Q: The target is a DUF5082 domain-containing protein from Bacillaceae: MELLDEIEKKVQRGKFLLMVEILEGYRSNVHQAVNRIDGSLQMYRSADSSYAKHWEGETRNKYEEITAEIQHIGNKIDQQGDRLINAINKEIRSLLAKCEALR

The starting antibody Fv, numbered sequentially along each chain, is: VH: EVQLVESGGGLVQPGGSLRLSCAASGFTLSDDPVHWVRQAPGKGLEWVASIEPGDGSTSYADSVKGRFTISADTSKNTAYLQMNSLRAEDTAVYYCARDNLRIIPGFGADYWGQGTLVTVSS VL: DIQMTQSPSSLSASVGDRVTITCRASQSILSLLAWYQQKPGKAPKLLIYSASTLASGVPSRFSGSRSGTDFTLTISSLQPEDFATYYCQQGVFTPYTFGQGTKVEIK

Predicted structure:
């Protein structure tokens, strides 16, 4: 009876640790997705400095407004990525605590 | 900027008590776990205790269990370590450290206080 | 409890040298290992978390790797400010445990 209980605890801990590994992969995917968006923003700013330096007047003003909007949206995406990573880390720690409770 | 400032260390006789404080700024104790880690003179680092945000769950090293109590006052953004029944082997620099839950999936302390020295001697 | 064993306990090196420090866990800790740097009289500073991710503001000459339960901190070209004691730490289960430290000294 108590040996079977110990085997069941070992199996359940293994399931929790597998879930942690899956969540670590998810966290990596979130990080990569945010990095691709940040990289695209950087490419836009690099192309921007090549083309926009020759613009003046109203075209320049409109361009600057659009660029500010794109940067604002990029900042929001970074913030949402951080919130998601925080949620993933909390779940990982919850699963590790469940493993610890099973010894 | 994130800062942690320990206070309350000093000289105490064996069997005595001391209360350490860790004043946090630049983050709130309701968001990230806080840990106490100590270092005896000339020795390595030893985790002592932790307190989780939310439910306030605590954990302790076996060497201090039953003698030390970690707590937090979120209204003052301050963590505490109440140390009772002190022994000579408790002599150490005591650091408080922020466990950055938002970035680090396991325990990982990204900010540490300057430490406060506790000396337990007759 | 999870024991963390660092190797070597100390080493002597010259500026510009490649330095490798190893840390072995007594059981699986997944990739949940951190490396800290500590200079005399100062608090530890986080260098690496999750085995290989550099903490903010840490120079790229620091890197970390994992092979099973063996973890490695590498300094690709040692600088004068890198002479310190280095600790690994597992962050999986309480009690959280540190290695005994590796002191890196001037040759």
């Amino acid at each position: 009876m108590e040996l079977l209980d110990e085997i069941e605890k070992k199996v359940q801990r293994g399931k929790f640790l597998l879930m942690v590994e899956i969540l670590e992969g998810y966290r990596s995917n979130v990080h990569q997705a945010v990095n691709r968006i940040d990289g695209s923003l950087q490419m836009y700013r690099s192309a921007d400095s090549s083309y926009a330096k020759h613009w003046e007047g109203e075209t320049r003003n409109k361009y600057e407004e659009i660029t500010a909007e794109i940067q604002h949206i990029g900042n929001k995406i970074d913030q949402q990525g951080d919130r998601l990573i925080n949620a993933i880390n909390k779940e990982i720690r919850s699963l590790l605590a469940k493993c610890e409770a099973l010894r | 900027e994130v800062q942690l400032v320990e206070s309350g260390g000093g000289l105490v006789q064996p069997g005595g008590s001391l209360r350490l404080s860790c004043a946090a700024s630049g983050f709130t104790l309701s968001d990230d776990p806080v840990h106490w880690v100590r270092q005896a003179p000339g020795k390595g680092l030893e985790w002592v205790a932790s307190i989780e945000p939310g439910d306030g769950s605590t954990s302790y090293a076996d060497s201090v269990k039953g003698r030390f109590t970690i707590s937090a006052d979120t209204s003052k953004n301050t963590a505490y370590l109440q140390m009772n029944s002190l022994r000579a082997e408790d002599t150490a620099v005591y650091y408080c450290a922020r466990d950055n839950l938002r970035i680090i999936p396991g325990f990982g302390a990204d900010y540490w206080g300057q430490g406060t020295l506790v000396t337990v001697s007759s | 409890d999870i024991q963390m064993t660092q190797s070597p306990s100390s080493l002597s090196a010259s500026v510009g040298d490649r330095v490798t420090i190893t840390c072995r866990a007594s059981q699986s800790i997944l990739s949940l290992l951190a490396w800290y740097q500590q200079k005399p009289g100062k608090a530890p500073k986080l260098l690496i978390y999750s085995a290989s991710t550099l903490a903010s503001g840490v120079p790229s000459r620091f890197s970390g790797s994992r092979s099973g339960t063996d973890f490695t901190l590498t300094i690709s070209s040692l600088q004068p400010e890198d002479f310190a004691t280095y600790y690994c730490q597992q962050g999986v289960f309480t009690p959280y445990t540190f290695g005994q430290g590796t002191k890196v000294e001037i040759k």

A: All structures and binding effects here are a model's predictions, not measurements.

Q: The first trial is heavy-chain I103G, in CDR-H3, where the backbone of Ile103 hydrogen-bonds to target Asn89. Is it predicted to retain, exceed or fall short of the starting design's binding?

A: It falls far short, with no reliable pose. Glycine can still make backbone bonds, so perhaps its flexibility unsettles this version of the loop.

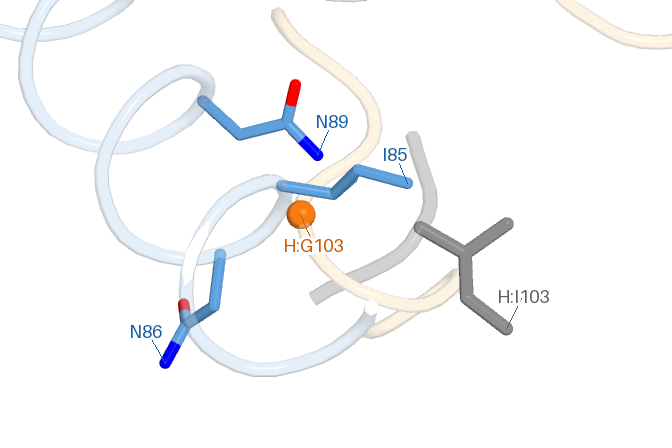
Heavy-chain I103G overlaid on the earlier pose near target Ile85, Asn86 and Asn89, with the old side chain gray, the new orange and target residues blue. Here and below, any dashes link polar atoms that lie close in one sampled model; the text counts only contacts that most of the models share.

Q: Light-chain Leu32, in CDR-L1, only grazes target Glu24 and Leu96. What affinity change is expected for L32Y?

A: None to speak of. Tyrosine hydrogen-bonds to target Glu24 and packs against Ile92 and Leu96, but the binder loses contacts with Asn89 and Val20, possibly canceling the gain. The starting design remains the current lead.

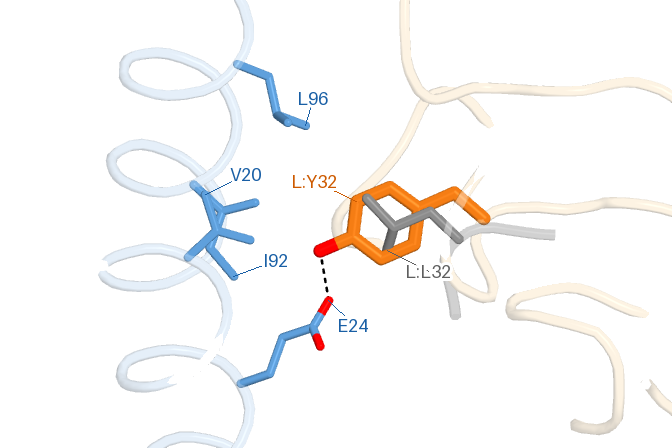
Light-chain L32Y beside target Val20, Glu24, Ile92 and Leu96.

Q: Next is heavy-chain I104L/P105D with light-chain L30W. Ile104 makes a backbone bond to target Arg93, Pro105 rests on Arg27 and Ile92, and Leu30 on Val20 and Glu21. Does this enhance predicted binding?

A: No, it greatly reduces it, leaving no dependable pose. Aspartate may suit the nonpolar target Ile92 poorly, or tryptophan may be too large; the effects cannot be separated.

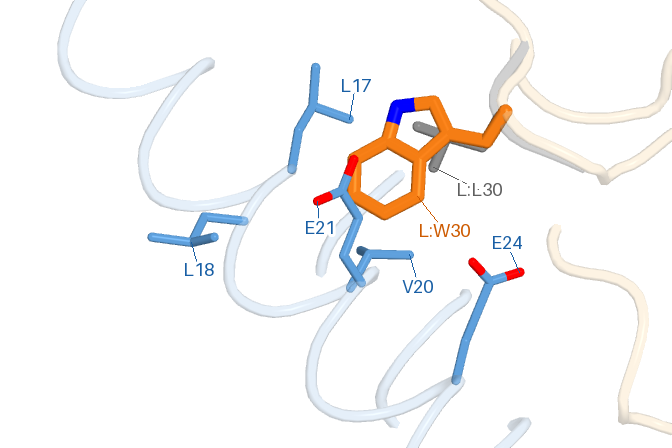
Light-chain L30W overlaid on the earlier pose near target Leu17, Val20, Glu21 and Glu24.

Q: Heavy-chain Leu101 lies against target Lys90 and Arg93, its backbone bonded to Asn89. Is L101K predicted to be beneficial, detrimental or neutral?

A: Beneficial, and it becomes the current lead. Lysine keeps only the packing against target Arg93, so the contacts do not explain the gain. A polar tip may simply suit this partly exposed site.

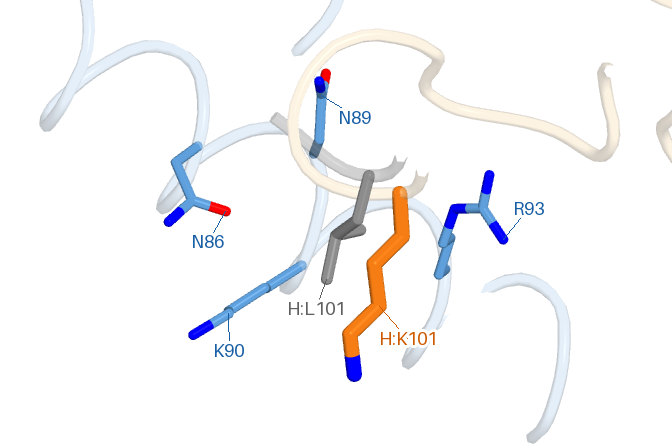
Heavy-chain L101K near target Asn86, Asn89, Lys90 and Arg93.

Q: Consider heavy-chain S57D/D99A/K101L with light-chain V92F. Ser57 has no steady contact, Asp99 forms a salt bridge with target Arg93, Lys101 packs against that arginine, and Val92 grazes Leu96. Does modelled binding match, exceed or fall short of the current lead's?

A: It falls far short, and no pose is convincing. Removing the salt bridge while undoing the helpful lysine is a plausible cause, though neither is isolated here.

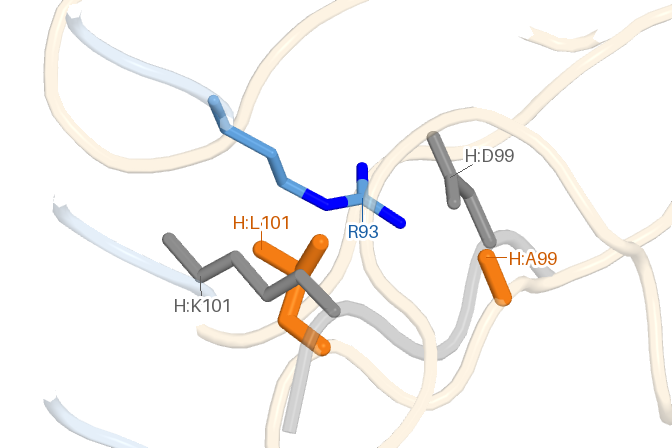
Heavy-chain D99A/K101L overlaid on the earlier pose beside target Arg93.

Q: Heavy-chain Arg102 contacts target Asn86 and Asn89, heavy-chain Phe107 brushes Arg93, and light-chain Ser50 hydrogen-bonds to Arg27. What affinity change is expected for heavy-chain R102H/F107Y with light-chain S50F?

A: A large decrease, without a trustworthy pose. Phenylalanine cannot replace the serine's hydrogen bond, but either heavy-chain substitution could also be responsible.

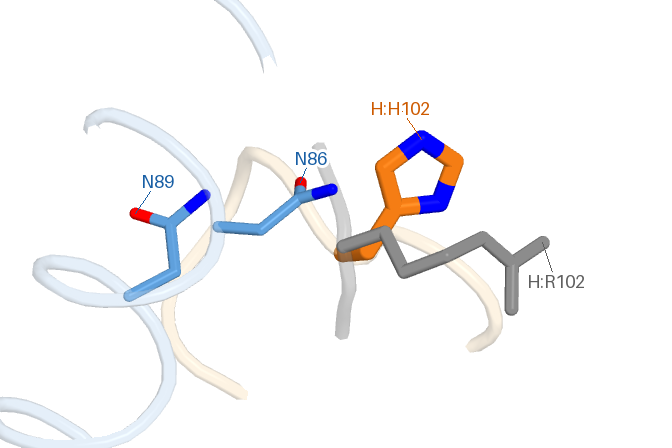
Heavy-chain R102H near target Asn86 and Asn89.

Q: Light-chain Val92, in CDR-L3, makes only glancing contact with target Leu96. Does V92F alone enhance predicted binding?

A: No, it sharply reduces it. The ring packs against target Leu17 and Leu96, while neighboring light-chain Phe93 loses Leu96 and picks up Arg103. The two adjacent rings may compete for one hydrophobic patch.

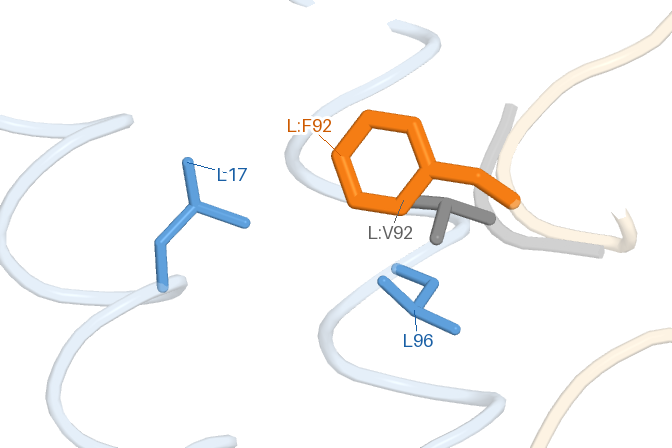
Light-chain V92F beside target Leu17 and Leu96.

Q: Now take heavy-chain I104Y with light-chain L30A/F93L. Ile104 bonds through its backbone to target Arg93, Leu30 touches Val20, and Phe93 covers Leu96, Cys99 and Glu100. Which label fits the prediction: beneficial, detrimental or neutral?

A: Beneficial, making this the current lead. The pose shifts: Tyr104 has no steady contact, Ala30 meets target Glu21, and Leu93 keeps Cys99. Heavy-chain Lys101 and light-chain Ser31 gain backbone bonds to target Arg93 and Glu24, respectively, while heavy-chain Asp99 loses its salt bridge and Arg102 its contacts. Smaller light-chain side chains may let the binder settle differently against the helices.

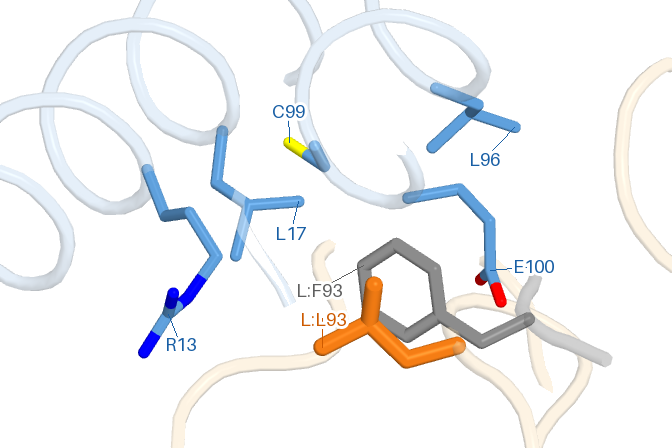
Light-chain F93L among target Arg13, Leu17, Leu96, Cys99 and Glu100.

Q: Heavy-chain Arg102 now has no lasting contact, while light-chain Ala30 touches target Glu21 and Leu93 touches Cys99. Is heavy-chain R102K with light-chain A30L/L93F predicted to retain, exceed or fall short of the current lead's binding?

A: It falls far short, with no credible pose. Restoring both larger light-chain residues may obstruct the shifted fit, although the lysine could contribute.

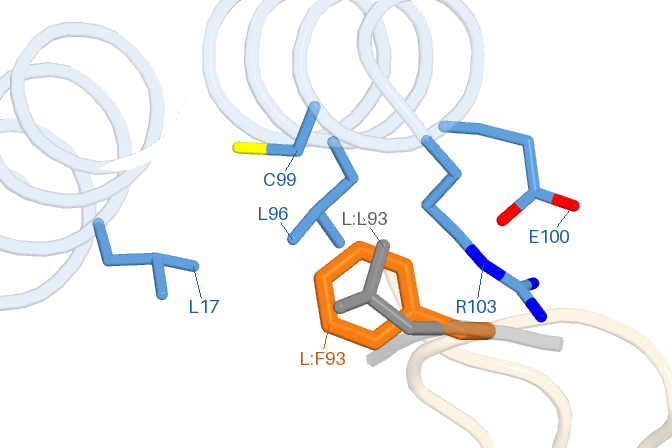
Light-chain L93F near target Leu17, Leu96, Cys99, Glu100 and Arg103.

Q: What affinity change is expected for light-chain S28A/S50N/T94F? Ser28 grazes target Leu17 and Glu21, Ser50 grazes Arg27, and Thr94 hydrogen-bonds to Glu100 and Arg103.

A: A decrease, with a different pose. Asn50 hydrogen-bonds to target Arg27 and Ala28 makes only faint contacts, while Phe94 has no steady partner. Losing the threonine hydroxyl, well suited to those charged residues, probably contributes.

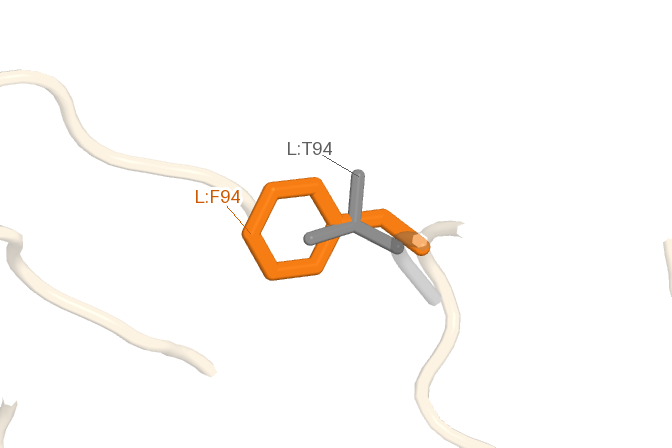
Light-chain T94F, with the old binder overlaid on the new pose and no target residue close enough to draw.

Q: Heavy-chain Gly106 skims target Leu96, light-chain Leu32 packs against it, and light-chain Ser50 brushes Arg27. Does heavy-chain G106L with light-chain L32D/S50N enhance modelled binding?

A: No, it greatly reduces it, and the placement is uncertain. Aspartate would put a charge between the hydrophobic Leu96 and acidic Glu24 of the target, and leucine may not fit where glycine did.

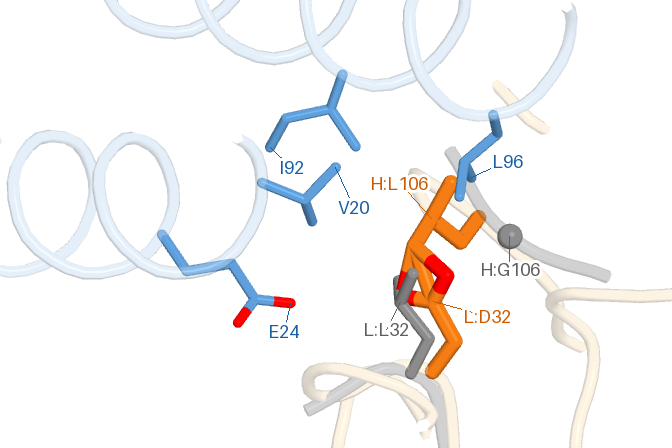
Heavy-chain G106L and light-chain L32D overlaid on the earlier pose near target Val20, Glu24, Ile92 and Leu96.

Q: Heavy-chain Val34, in CDR-H1, has no consistent target contact. Is V34I predicted to be beneficial, detrimental or neutral?

A: Neutral, so the current lead stands. Isoleucine makes no steady contact either, and an extra methylene away from the interface presumably matters little.

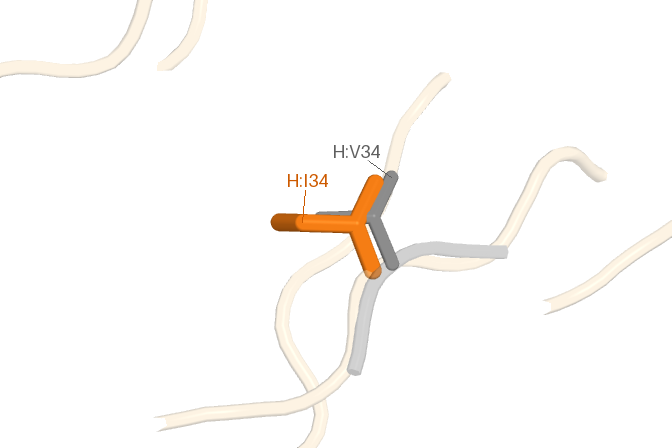
Heavy-chain V34I, with no target residue close enough to draw.

Q: Heavy-chain Lys101 engages target Arg93, while light-chain Ala30 and Leu93 touch Glu21 and Cys99. With heavy-chain K101L and light-chain A30L/L93F, does computed binding hold, exceed or fall short of the current lead's?

A: It falls far short. The pose shifts and starting contacts return: Leu101 with target Asn89, Leu30 with Val20, and Phe93 with Leu96 and Glu100. Heavy-chain Glu52 and Asp99 form salt bridges to target Arg93, but heavy-chain Pro105 loses that arginine and light-chain Ser31 loses its backbone bond to Glu24. Overall fit seems to outweigh salt bridges, and heavy-chain Tyr104, still present, cannot sustain the gains alone.

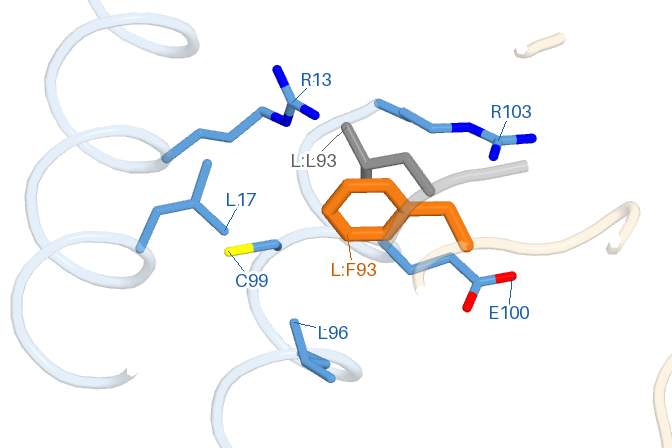
Light-chain L93F among target Arg13, Leu17, Leu96, Cys99, Glu100 and Arg103.

Q: What affinity change is expected for heavy-chain P105Q with light-chain S31Y/L93K/T94Y? Pro105 sits against target Asn89, Ile92 and Arg93, Ser31 bonds to Glu24, Leu93 touches Cys99, and Thr94 bonds to Glu100 and Arg103.

A: A large decrease, with no well-supported pose. Two small hydrogen-bonding residues become bulky and two nonpolar ones become polar, so several anchors may fail together.

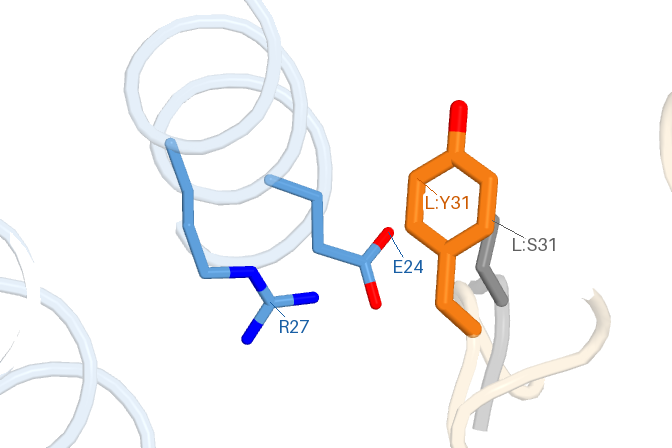
Light-chain S31Y overlaid on the earlier pose near target Glu24 and Arg27.

Q: Next comes heavy-chain D55E/R102D/I103G with light-chain V92F. Asp55 and Arg102 lack steady contacts, Ile103 grazes target Asn89, and Val92 grazes Leu17, Leu96 and Glu100. Does this enhance predicted binding?

A: Yes, and it becomes the current lead. Phe92 packs against target Leu17, Leu96 and Cys99, and Gly103 takes over the backbone bond to Arg93 from heavy-chain Lys101. Heavy-chain Tyr104 reaches target Arg27, Asp102 brushes Asn89, and Glu55 has no steady partner.

Both I103G and V92F hurt predicted binding when tried alone in earlier designs, so context matters. The ring may now have room beside the smaller light-chain Leu93, and glycine may help a repositioned CDR-H3, but no single substitution can take the credit.

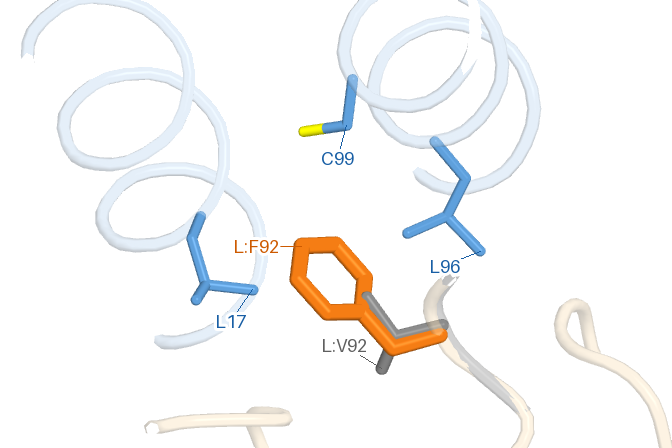
Light-chain V92F beside target Leu17, Leu96 and Cys99.

Q: Heavy-chain Pro33, in CDR-H1, has no stable target contact. What is the predicted label for P33T: beneficial, detrimental or neutral?

A: Neutral, and it is not carried forward. Threonine also stays clear of the target, suggesting the interface does not depend on this proline.

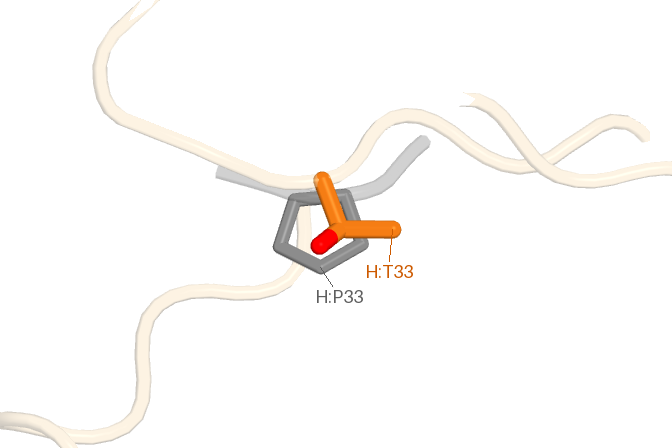
Heavy-chain P33T, with no target residue near enough to show.

Q: Consider light-chain A30N/L32M/F92I/L93N. Ala30 touches target Glu21, Leu32 touches Leu96, Phe92 covers Leu17, Leu96 and Cys99, and Leu93 meets Arg13, Cys99 and Arg103. Is it expected to retain, exceed or fall short of the current lead's binding?

A: It falls far short. Asn30 hydrogen-bonds to target Glu21 and the Leu17 backbone, and Met32 keeps Leu96. But Ile92 and Asn93 hardly reach the target, and light-chain Thr94 loses its backbone bond to Glu100. The new polar bonds apparently cannot compensate for the lost packing.

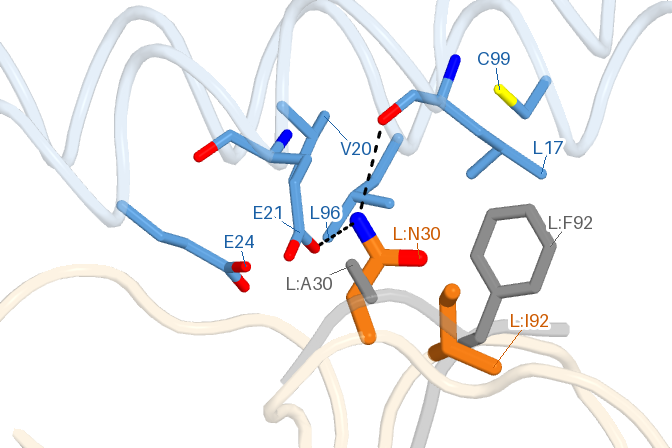
Light-chain A30N/F92I near target Leu17, Val20, Glu21, Glu24, Leu96 and Cys99.

Q: Which design is best overall?

A: The one carrying heavy-chain D55E/L101K/R102D/I103G/I104Y and light-chain L30A/V92F/F93L. It is predicted to bind far better than the start, with moderate confidence in its interface. Its sequence is: VH: EVQLVESGGGLVQPGGSLRLSCAASGFTLSDDPVHWVRQAPGKGLEWVASIEPGEGSTSYADSVKGRFTISADTSKNTAYLQMNSLRAEDTAVYYCARDNKDGYPGFGADYWGQGTLVTVSS VL: DIQMTQSPSSLSASVGDRVTITCRASQSIASLLAWYQQKPGKAPKLLIYSASTLASGVPSRFSGSRSGTDFTLTISSLQPEDFATYYCQQGFLTPYTFGQGTKVEIK

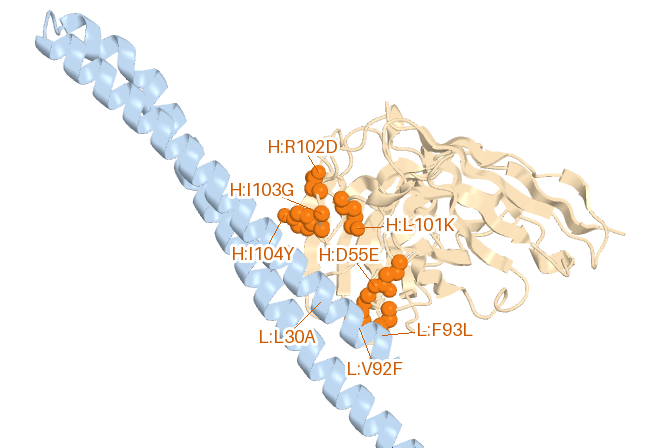
The final complex, with the target pale blue, the binder pale orange and side chains that differ from the start as orange spheres.

Q: What does this target want from a binder?

A: The predictions favor hydrophobic cover over target Leu17, Leu96 and Cys99, supplied by light-chain Leu32, Phe92 and Leu93, with the ring at position 92 paired with a smaller neighbor. Around that patch they favor small hydroxyl residues: light-chain Ser28 for target Glu21, Ser31 for Glu24, and Thr94 for Glu100 and Arg103. Target Glu21 also meets the compact light-chain Ala30 and forms a salt bridge with light-chain Arg66.

In the heavy chain, they favor Pro105 against target Asn89, Ile92 and Arg93, a backbone bond from Gly103 to Arg93, Tyr104 against Arg27, and lysine over leucine at position 101.

They disfavor adjacent rings at light-chain 92 and 93, bulky replacements for the hydroxyl anchors, and polar residues over the hydrophobic patch. Most of this comes from combined substitutions, so each preference is tentative and may depend on its neighbors.